The site on this bacterial acyltransferase posed a problem of mixed chemistry. Its strands exposed leucine, isoleucine and valine side chains, while the adjoining loops offered glycines, a phenylalanine and several polar or charged groups. A binder had to cover nonpolar surface without stripping water from polar atoms and leaving them unpartnered.

The target sequence was: MSFAKGIDIRSPHLVEIGHHVSFGKNFTCEVDVRIGNHVLVSSNVSFIGKDHPFEDPSTTVYEAARLDNSFVEVGSDVLIGFGSIIVGSVRVGDGCIIGAGSVVVQDLPPYTVCAGVPAKPIRPRYRHSSEGELQPESPPERVD

The starting design, a helical minibinder of 74 residues, was: SEYVSMSELLMMKERADMFEEMMEVSSPKMEKLKAKLDKFEKAGRVTAEEFEELEDMFEEAEEEMFEKRFGGSQ

Backbone model:
Amino acid sequence: MSFAKGIDIRSPHLVEIGHHVSFGKNFTCEVDVRIGNHVLVSSNVSFIGKDHPFEDPSTTVYEAARLDNSFVEVGSDVLIGFGSIIVGSVRVGDGCIIGAGSVVVQDLPPYTVCAGVPAKPIRPRYRHSSEGELQPESPPERVD
Amino acid sequence: SEYVSMSELLMMKERADMFEEMMEVSSPKMEKLKAKLDKFEKAGRVTAEEFEELEDMFEEAEEEMFEKRFGGSQ
């Protein structure tokens, strides 16, 4: 068993993390990362890259690895549920809530609750009131 | 040592507060977790075994709150 199998934090070329960012246990990151402000990364979350670079016979394996630098960009006000895997390169929009156990393989729109394998938008995080104020999206209320 | 630093306990408390704020709901398991976190904070110490229990409680609370936020049917 090699240490590269999700136990080790690789040395990305770029790491930018804002303020008020918190990580749960066993966070793993193999890619360049940018995280905004007010972000909660729950336990057992991994940021990983895609499969390695293509088969260009004129390019050495070493050079190909240097050219294929996956990234994960996470906005602000984001919650990443426990056990989720984010497969770069992707951008997680501001205000996303990613459900536990999700696999993110494409960009996620802002202020959206997303979940699944692969993760998809499920509903807006907020809904507008009659006066245009943002309110949390709640389960549908019963209609009498 | 067999004790966990108080800074680790306070970081878990902060994560619990952030999680609840972001989910904008609460749950019985989250309330129980926060009550225990307050108890250990007032005691000024927490063992490694007790801290591991708190971590398990946090995951259970997260599951419950995700079900409240995403669930409804099924």

All structures and binding effects described here were computed, and none was measured. Each variant was made from the best design so far, called the working design, and compared with it.

## F19->E

The predicted outcome of F19->E was a large loss of binding. In the binder's first helix, F19 had rested against target L40 and L79, whereas the glutamate variant could not be placed reliably on the target. A carboxylate was probably too costly to bury against leucines, and the starting design was retained.

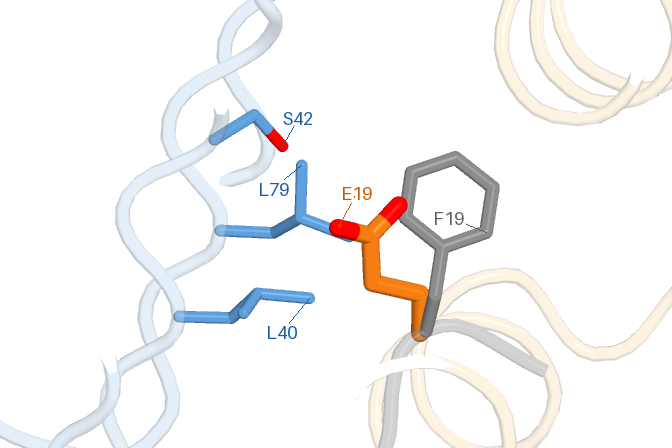
F19->E is overlaid on the earlier pose near target L40, S42 and L79, with the old side chain gray, the new one orange and target residues blue. These views use one predicted model apiece and draw its polar contacts as dashes; the text goes by what most predictions agree on, which may be fewer bonds.

## R69->Y

Carrying R69->Y, the binder was predicted to attach more firmly. In its third helix, R69 had formed a hydrogen bond to the backbone of target R125; tyrosine instead lay against target I97 and V113. Covering these branched side chains with a ring apparently outweighed both that bond and the lost contacts of binder E62 with target S42 and F82. This variant became the working design.

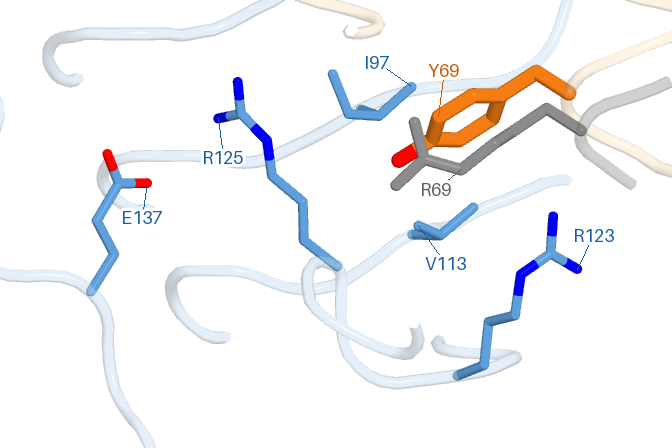
R69->Y is shown with target I97, V113, R123 and R125.

## E14->Q/R15->K

The E14->Q/R15->K variant was expected to leave the binder less able to bind. In the first helix, E14 had grazed target H20, while glutamine found no lasting partner. Lysine kept the contact of R15 with target L40 and added target S22, and binder E62 regained its hydrogen bond to target S42. These contacts did not explain the decline, and neither change was kept.

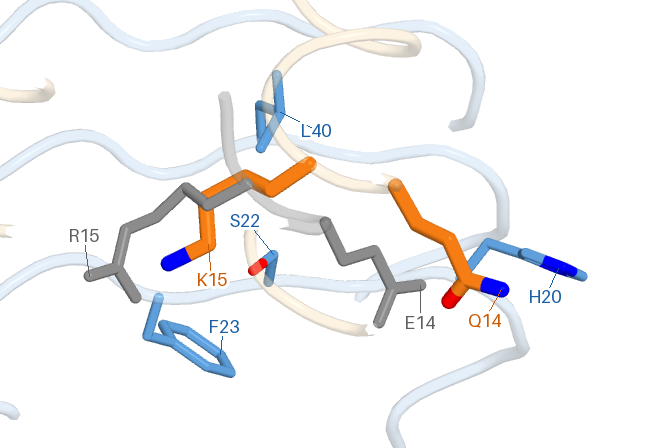
E14->Q/R15->K is shown with target H20, S22, F23 and L40.

## F66->R

For F66->R, the prediction was a large loss of affinity. F66, in the third helix, had covered target L79, G81 and G99, and with arginine no dependable binding arrangement emerged. Glycines leave the backbone open to a flat ring, so a flexible, charged replacement was probably a poor match. The change was discarded.

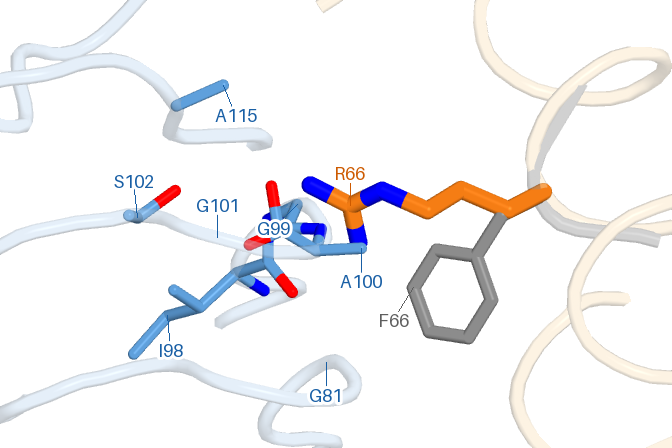
F66->R is overlaid on the earlier pose near target G81, I98, G99 and A100.

## M23->I/E24->L

With M23->I/E24->L, the design was modelled as a far weaker binder than the working design. M23, at the end of the first helix, had touched target L79, and E24 in the following loop had brushed target Y126. The variant had no well-defined position on the target. Either the branching of isoleucine or the removal of the loop's charge could have been responsible, and both changes were dropped.

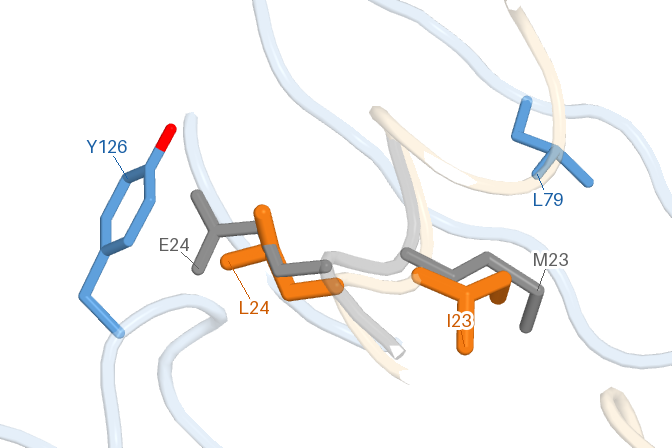
M23->I/E24->L is overlaid on the earlier pose beside target L79 and Y126.

## M22->Q/F66->W

Once M22->Q/F66->W was introduced, binding was expected to decrease. In the first helix, M22 had lain against target L40, D77, V78 and L79. Glutamine kept only L79 of this packing but formed hydrogen bonds to the backbone of target H38 and V78. Tryptophan extended the footprint of F66 to target I97, I98 and A100, while binder F70 lost target I97 and binder E55 gained a salt bridge with target K25.

The added contacts may not have repaid the burial of an amide or crowding between the rings, though the two effects could not be separated. The working design stood.

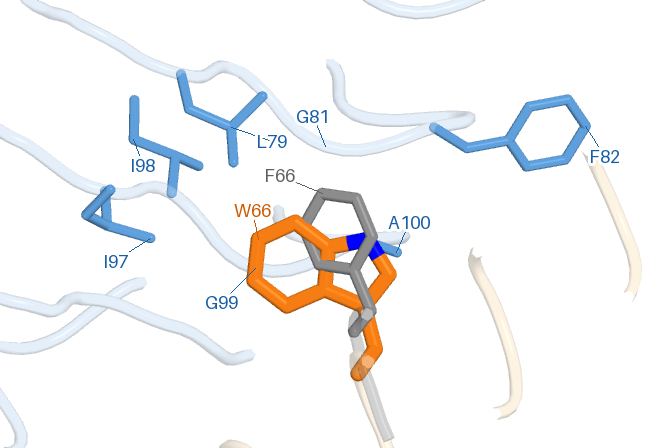
F66->W is shown with target L79, G81, I97, I98, G99 and A100.

## M18->F/M22->Q

The computed outcome of M18->F/M22->Q was a large loss of binding. Both first-helix methionines had touched target L40, and their replacement left no trustworthy model of the complex. Glutamine at 22 had now appeared in two unfavorable variants, but never alone, and the rigid ring at 18 might also have fitted poorly. Neither change was retained.

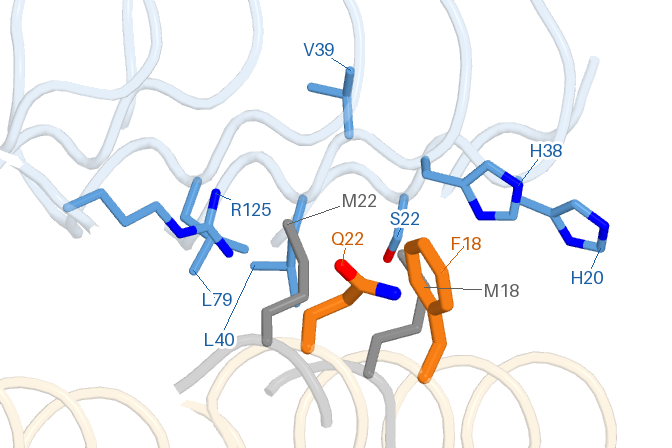
M18->F/M22->Q is shown with target H38, V39, L40 and L79.

## E55->R/Y69->G

Carrying E55->R/Y69->G, the binder was predicted to attach much less firmly. E55 had lain beside target K25, and Y69 against target I97 and V113; neither replacement held a steady contact. Arginine brought like charges together, while glycine removed a ring and may have loosened the third helix. Either could have contributed, and the pair was set aside.

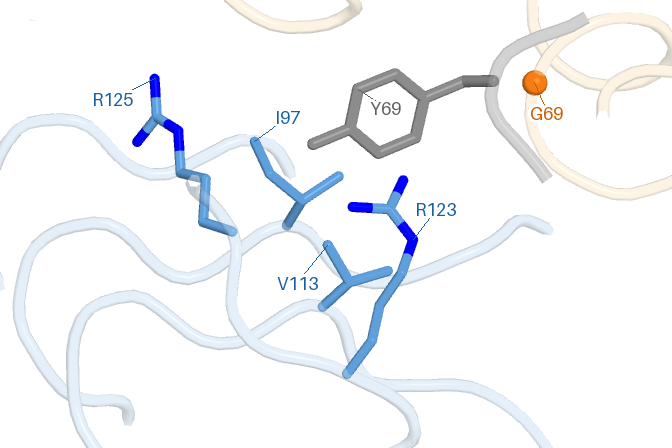
Y69->G is shown with target I97, V113, R123 and R125.

## E14->L/F70->Y

The E14->L/F70->Y variant was expected to leave the binder far less able to bind. E14 had only skimmed target H20, whereas F70, in the third helix, had sat among target I97, G99, V113 and I122. No reliable complex was obtained. The more extensive contacts at 70 made its new hydroxyl the likelier cause, although this pair alone could not establish that. Both changes were rejected.

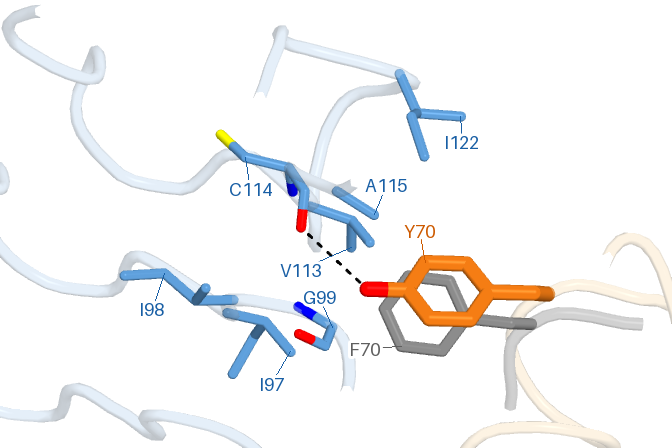
F70->Y is shown with target I97, G99, V113 and I122.

## R15->Y/Y69->R

For R15->Y/Y69->R, a large loss of affinity was predicted. R15 had leaned on target L40, and Y69 on target I97 and V113, but the variant's placement was uncertain. Restoring arginine at 69 presumably surrendered the earlier gain, leaving the effect of tyrosine at 15 unresolved. The working design was unchanged.

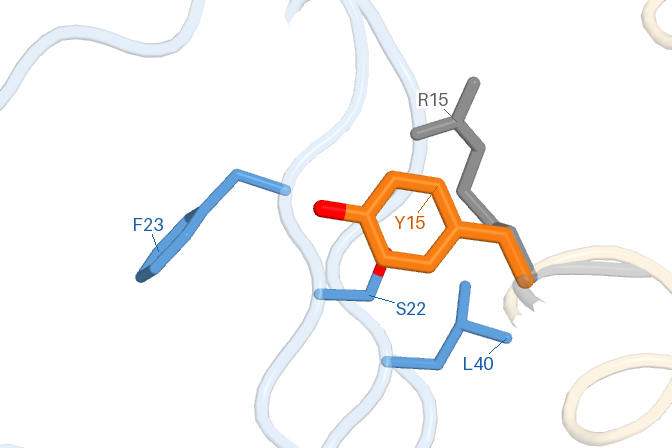
R15->Y is overlaid on the earlier pose near target S22, F23 and L40.

## F19->L/E21->R

With F19->L/E21->R, the design was modelled as a stronger binder. Leucine kept the contact with target L79 but not L40, and position 21, also in the first helix, had no lasting partner before or after. Binder R15 also left target L40, while binder E62 recovered its contacts with target S42 and F82. A smaller nonpolar residue at 19 may have let the helices settle differently, although an indirect effect of R21 remained possible. Both changes entered the working design.

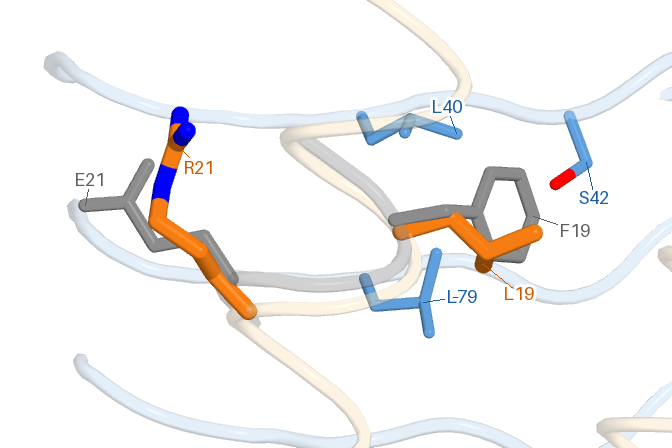
F19->L/E21->R is shown with target L40, S42 and L79.

## M22->Y

After M22->Y, binding was expected to decrease. Tyrosine preserved methionine's contacts with target D77, V78 and L79, added target L40, and formed a hydrogen bond to the backbone of target H38. Binder R15 and L19 also reached target L40, but R15 lost its hydrogen bond to target S22, and binder M18 lost target H38. The bulky ring perhaps gained its contacts at its neighbors' expense, and it was not kept.

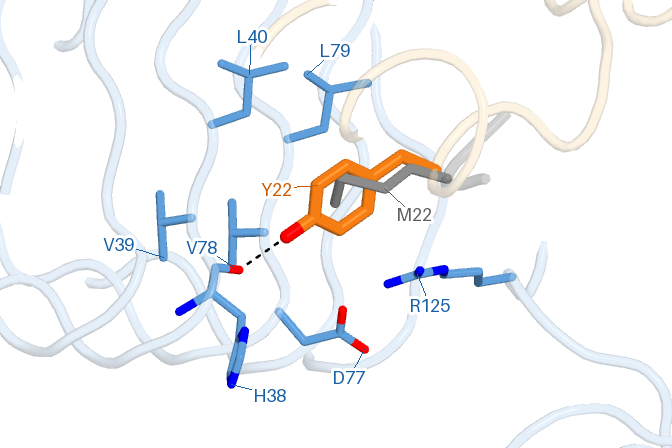
M22->Y is shown with target H38, L40, D77, V78 and L79.

## E60->A

The predicted outcome of E60->A was no real change in binding. Neither glutamate nor alanine at this third-helix position engaged the target steadily, which probably explained why the charge mattered little. The working design kept E60.

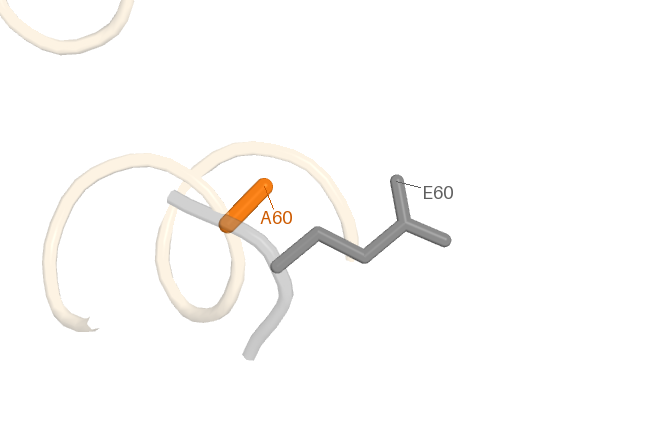
E60->A is shown with no target residue near enough to be drawn.

## F70->Y

Carrying F70->Y alone, the binder was predicted to attach much less firmly. Phenylalanine had nestled among target I97, G99, V113, A115 and I122; tyrosine kept only I97 and V113 of these and reached target R123. The binder shifted, and although its R15 gained target L40, its F66 lost target L79 and F82, and its E62 lost target F82. A single hydroxyl thus seemed enough to disturb this nonpolar pocket and the packing farther along the helix. The change was discarded.

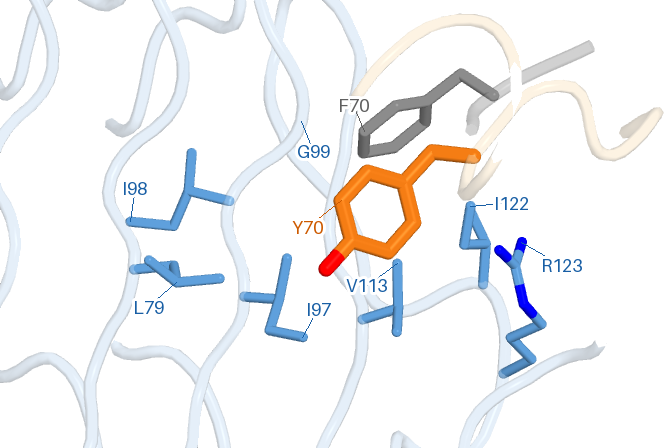
F70->Y is shown with target I97, G99, V113, I122 and R123.

## R15->L/F70->Q

The R15->L/F70->Q variant was expected to leave the binder far less able to bind. Leucine could not reproduce the hydrogen bond from R15 to target S22, and glutamine offered a polar amide to the pocket around target I97 and V113. No convincing bound arrangement was found. This agreed with a preference for phenylalanine at 70 without isolating it, and neither change was kept.

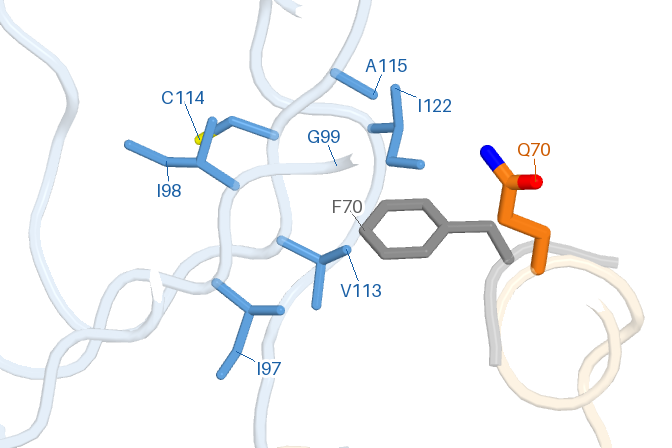
F70->Q is overlaid on the earlier pose near target I97, G99, V113, A115 and I122.

## E62->K

For E62->K, the calculation gave a large loss of affinity. In the third helix, E62 had formed a hydrogen bond to target S42 and rested on target F82, whereas the lysine variant could not be positioned with confidence. A charged lysine side chain cannot accept a hydrogen bond, suggesting that an acceptor or a negative charge was needed here. E62 was retained.

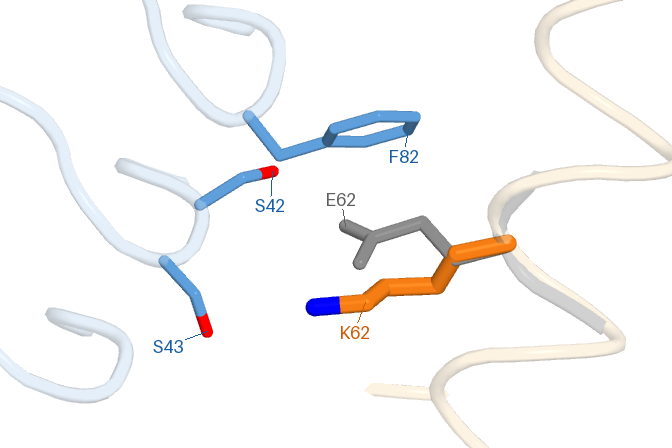
E62->K is overlaid on the earlier pose beside target S42, S43 and F82.

## M22->L/F58->Y

With M22->L/F58->Y, the design was modelled as a stronger binder than the working design. Leucine kept methionine's contacts with target D77, V78 and L79, adding target L40 and a backbone hydrogen bond to target R125. In the third helix, F58 had lacked a steady partner, and tyrosine just reached target L40. Binder R15 and L19 also regained target L40, and binder M18 met target S22. Compact nonpolar packing at 22 was a plausible explanation, but neither change was tested alone. Both were carried forward.

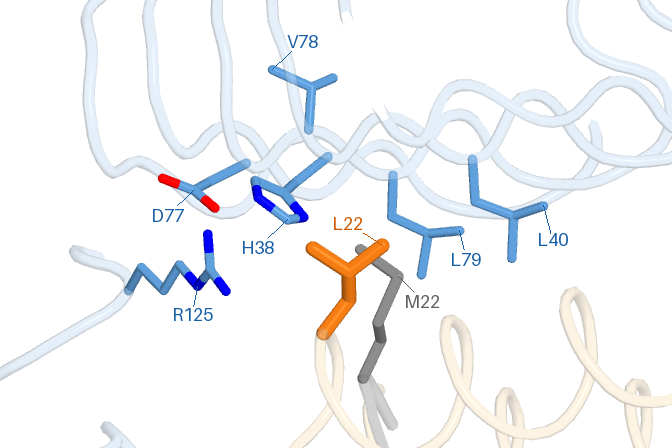
M22->L is shown with target L40, D77, V78, L79 and R125.

## The final design and the preferences of the site

The best design combined F19->L/E21->R/M22->L/F58->Y/R69->Y. It was predicted to bind far better than the starting design, through a confidently modelled interface.

Its sequence was: SEYVSMSELLMMKERADMLERLMEVSSPKMEKLKAKLDKFEKAGRVTAEEFEELEDMYEEAEEEMFEKYFGGSQ

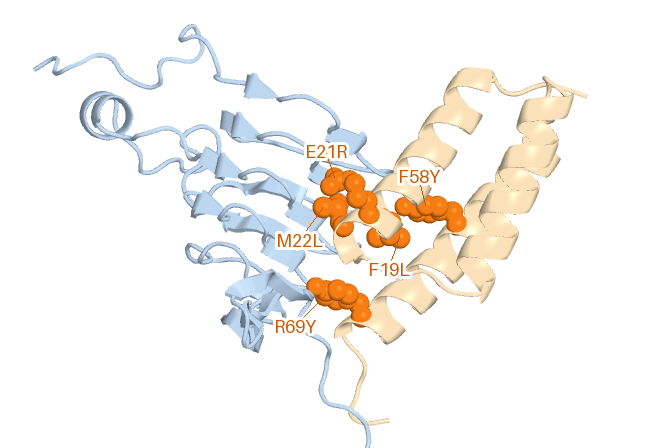
The final complex is shown with the target pale blue, the binder pale orange and the side chains that differ from the start as orange spheres.

The predictions favored two nonpolar helical faces with polar contacts at their edges. On the binder's first helix, M18, L19, L22 and M23 covered the region around target L40 and L79, where medium-sized nonpolar side chains fared best. On the third helix, aromatic rings were preferred: F66 over target L79, G81, F82 and G99, Y69 against target I97 and V113, and F70 among target I97, G99, V113 and I122. Around this core, binder E62 formed a hydrogen bond to target S42, binder E55 paired with target K25, and binder E24 bonded to target Y126, although only E62 was tested alone. Binder R15 lay against target L40, and no variant replacing it improved.

The predictions argued most clearly against glutamate at binder position 19, arginine at 66, lysine at 62 and tyrosine at 22 or 70. They favored side chains that matched the local polarity and left neighboring contacts room to form, since extra bulk or an extra hydrogen bond did not ensure better computed binding.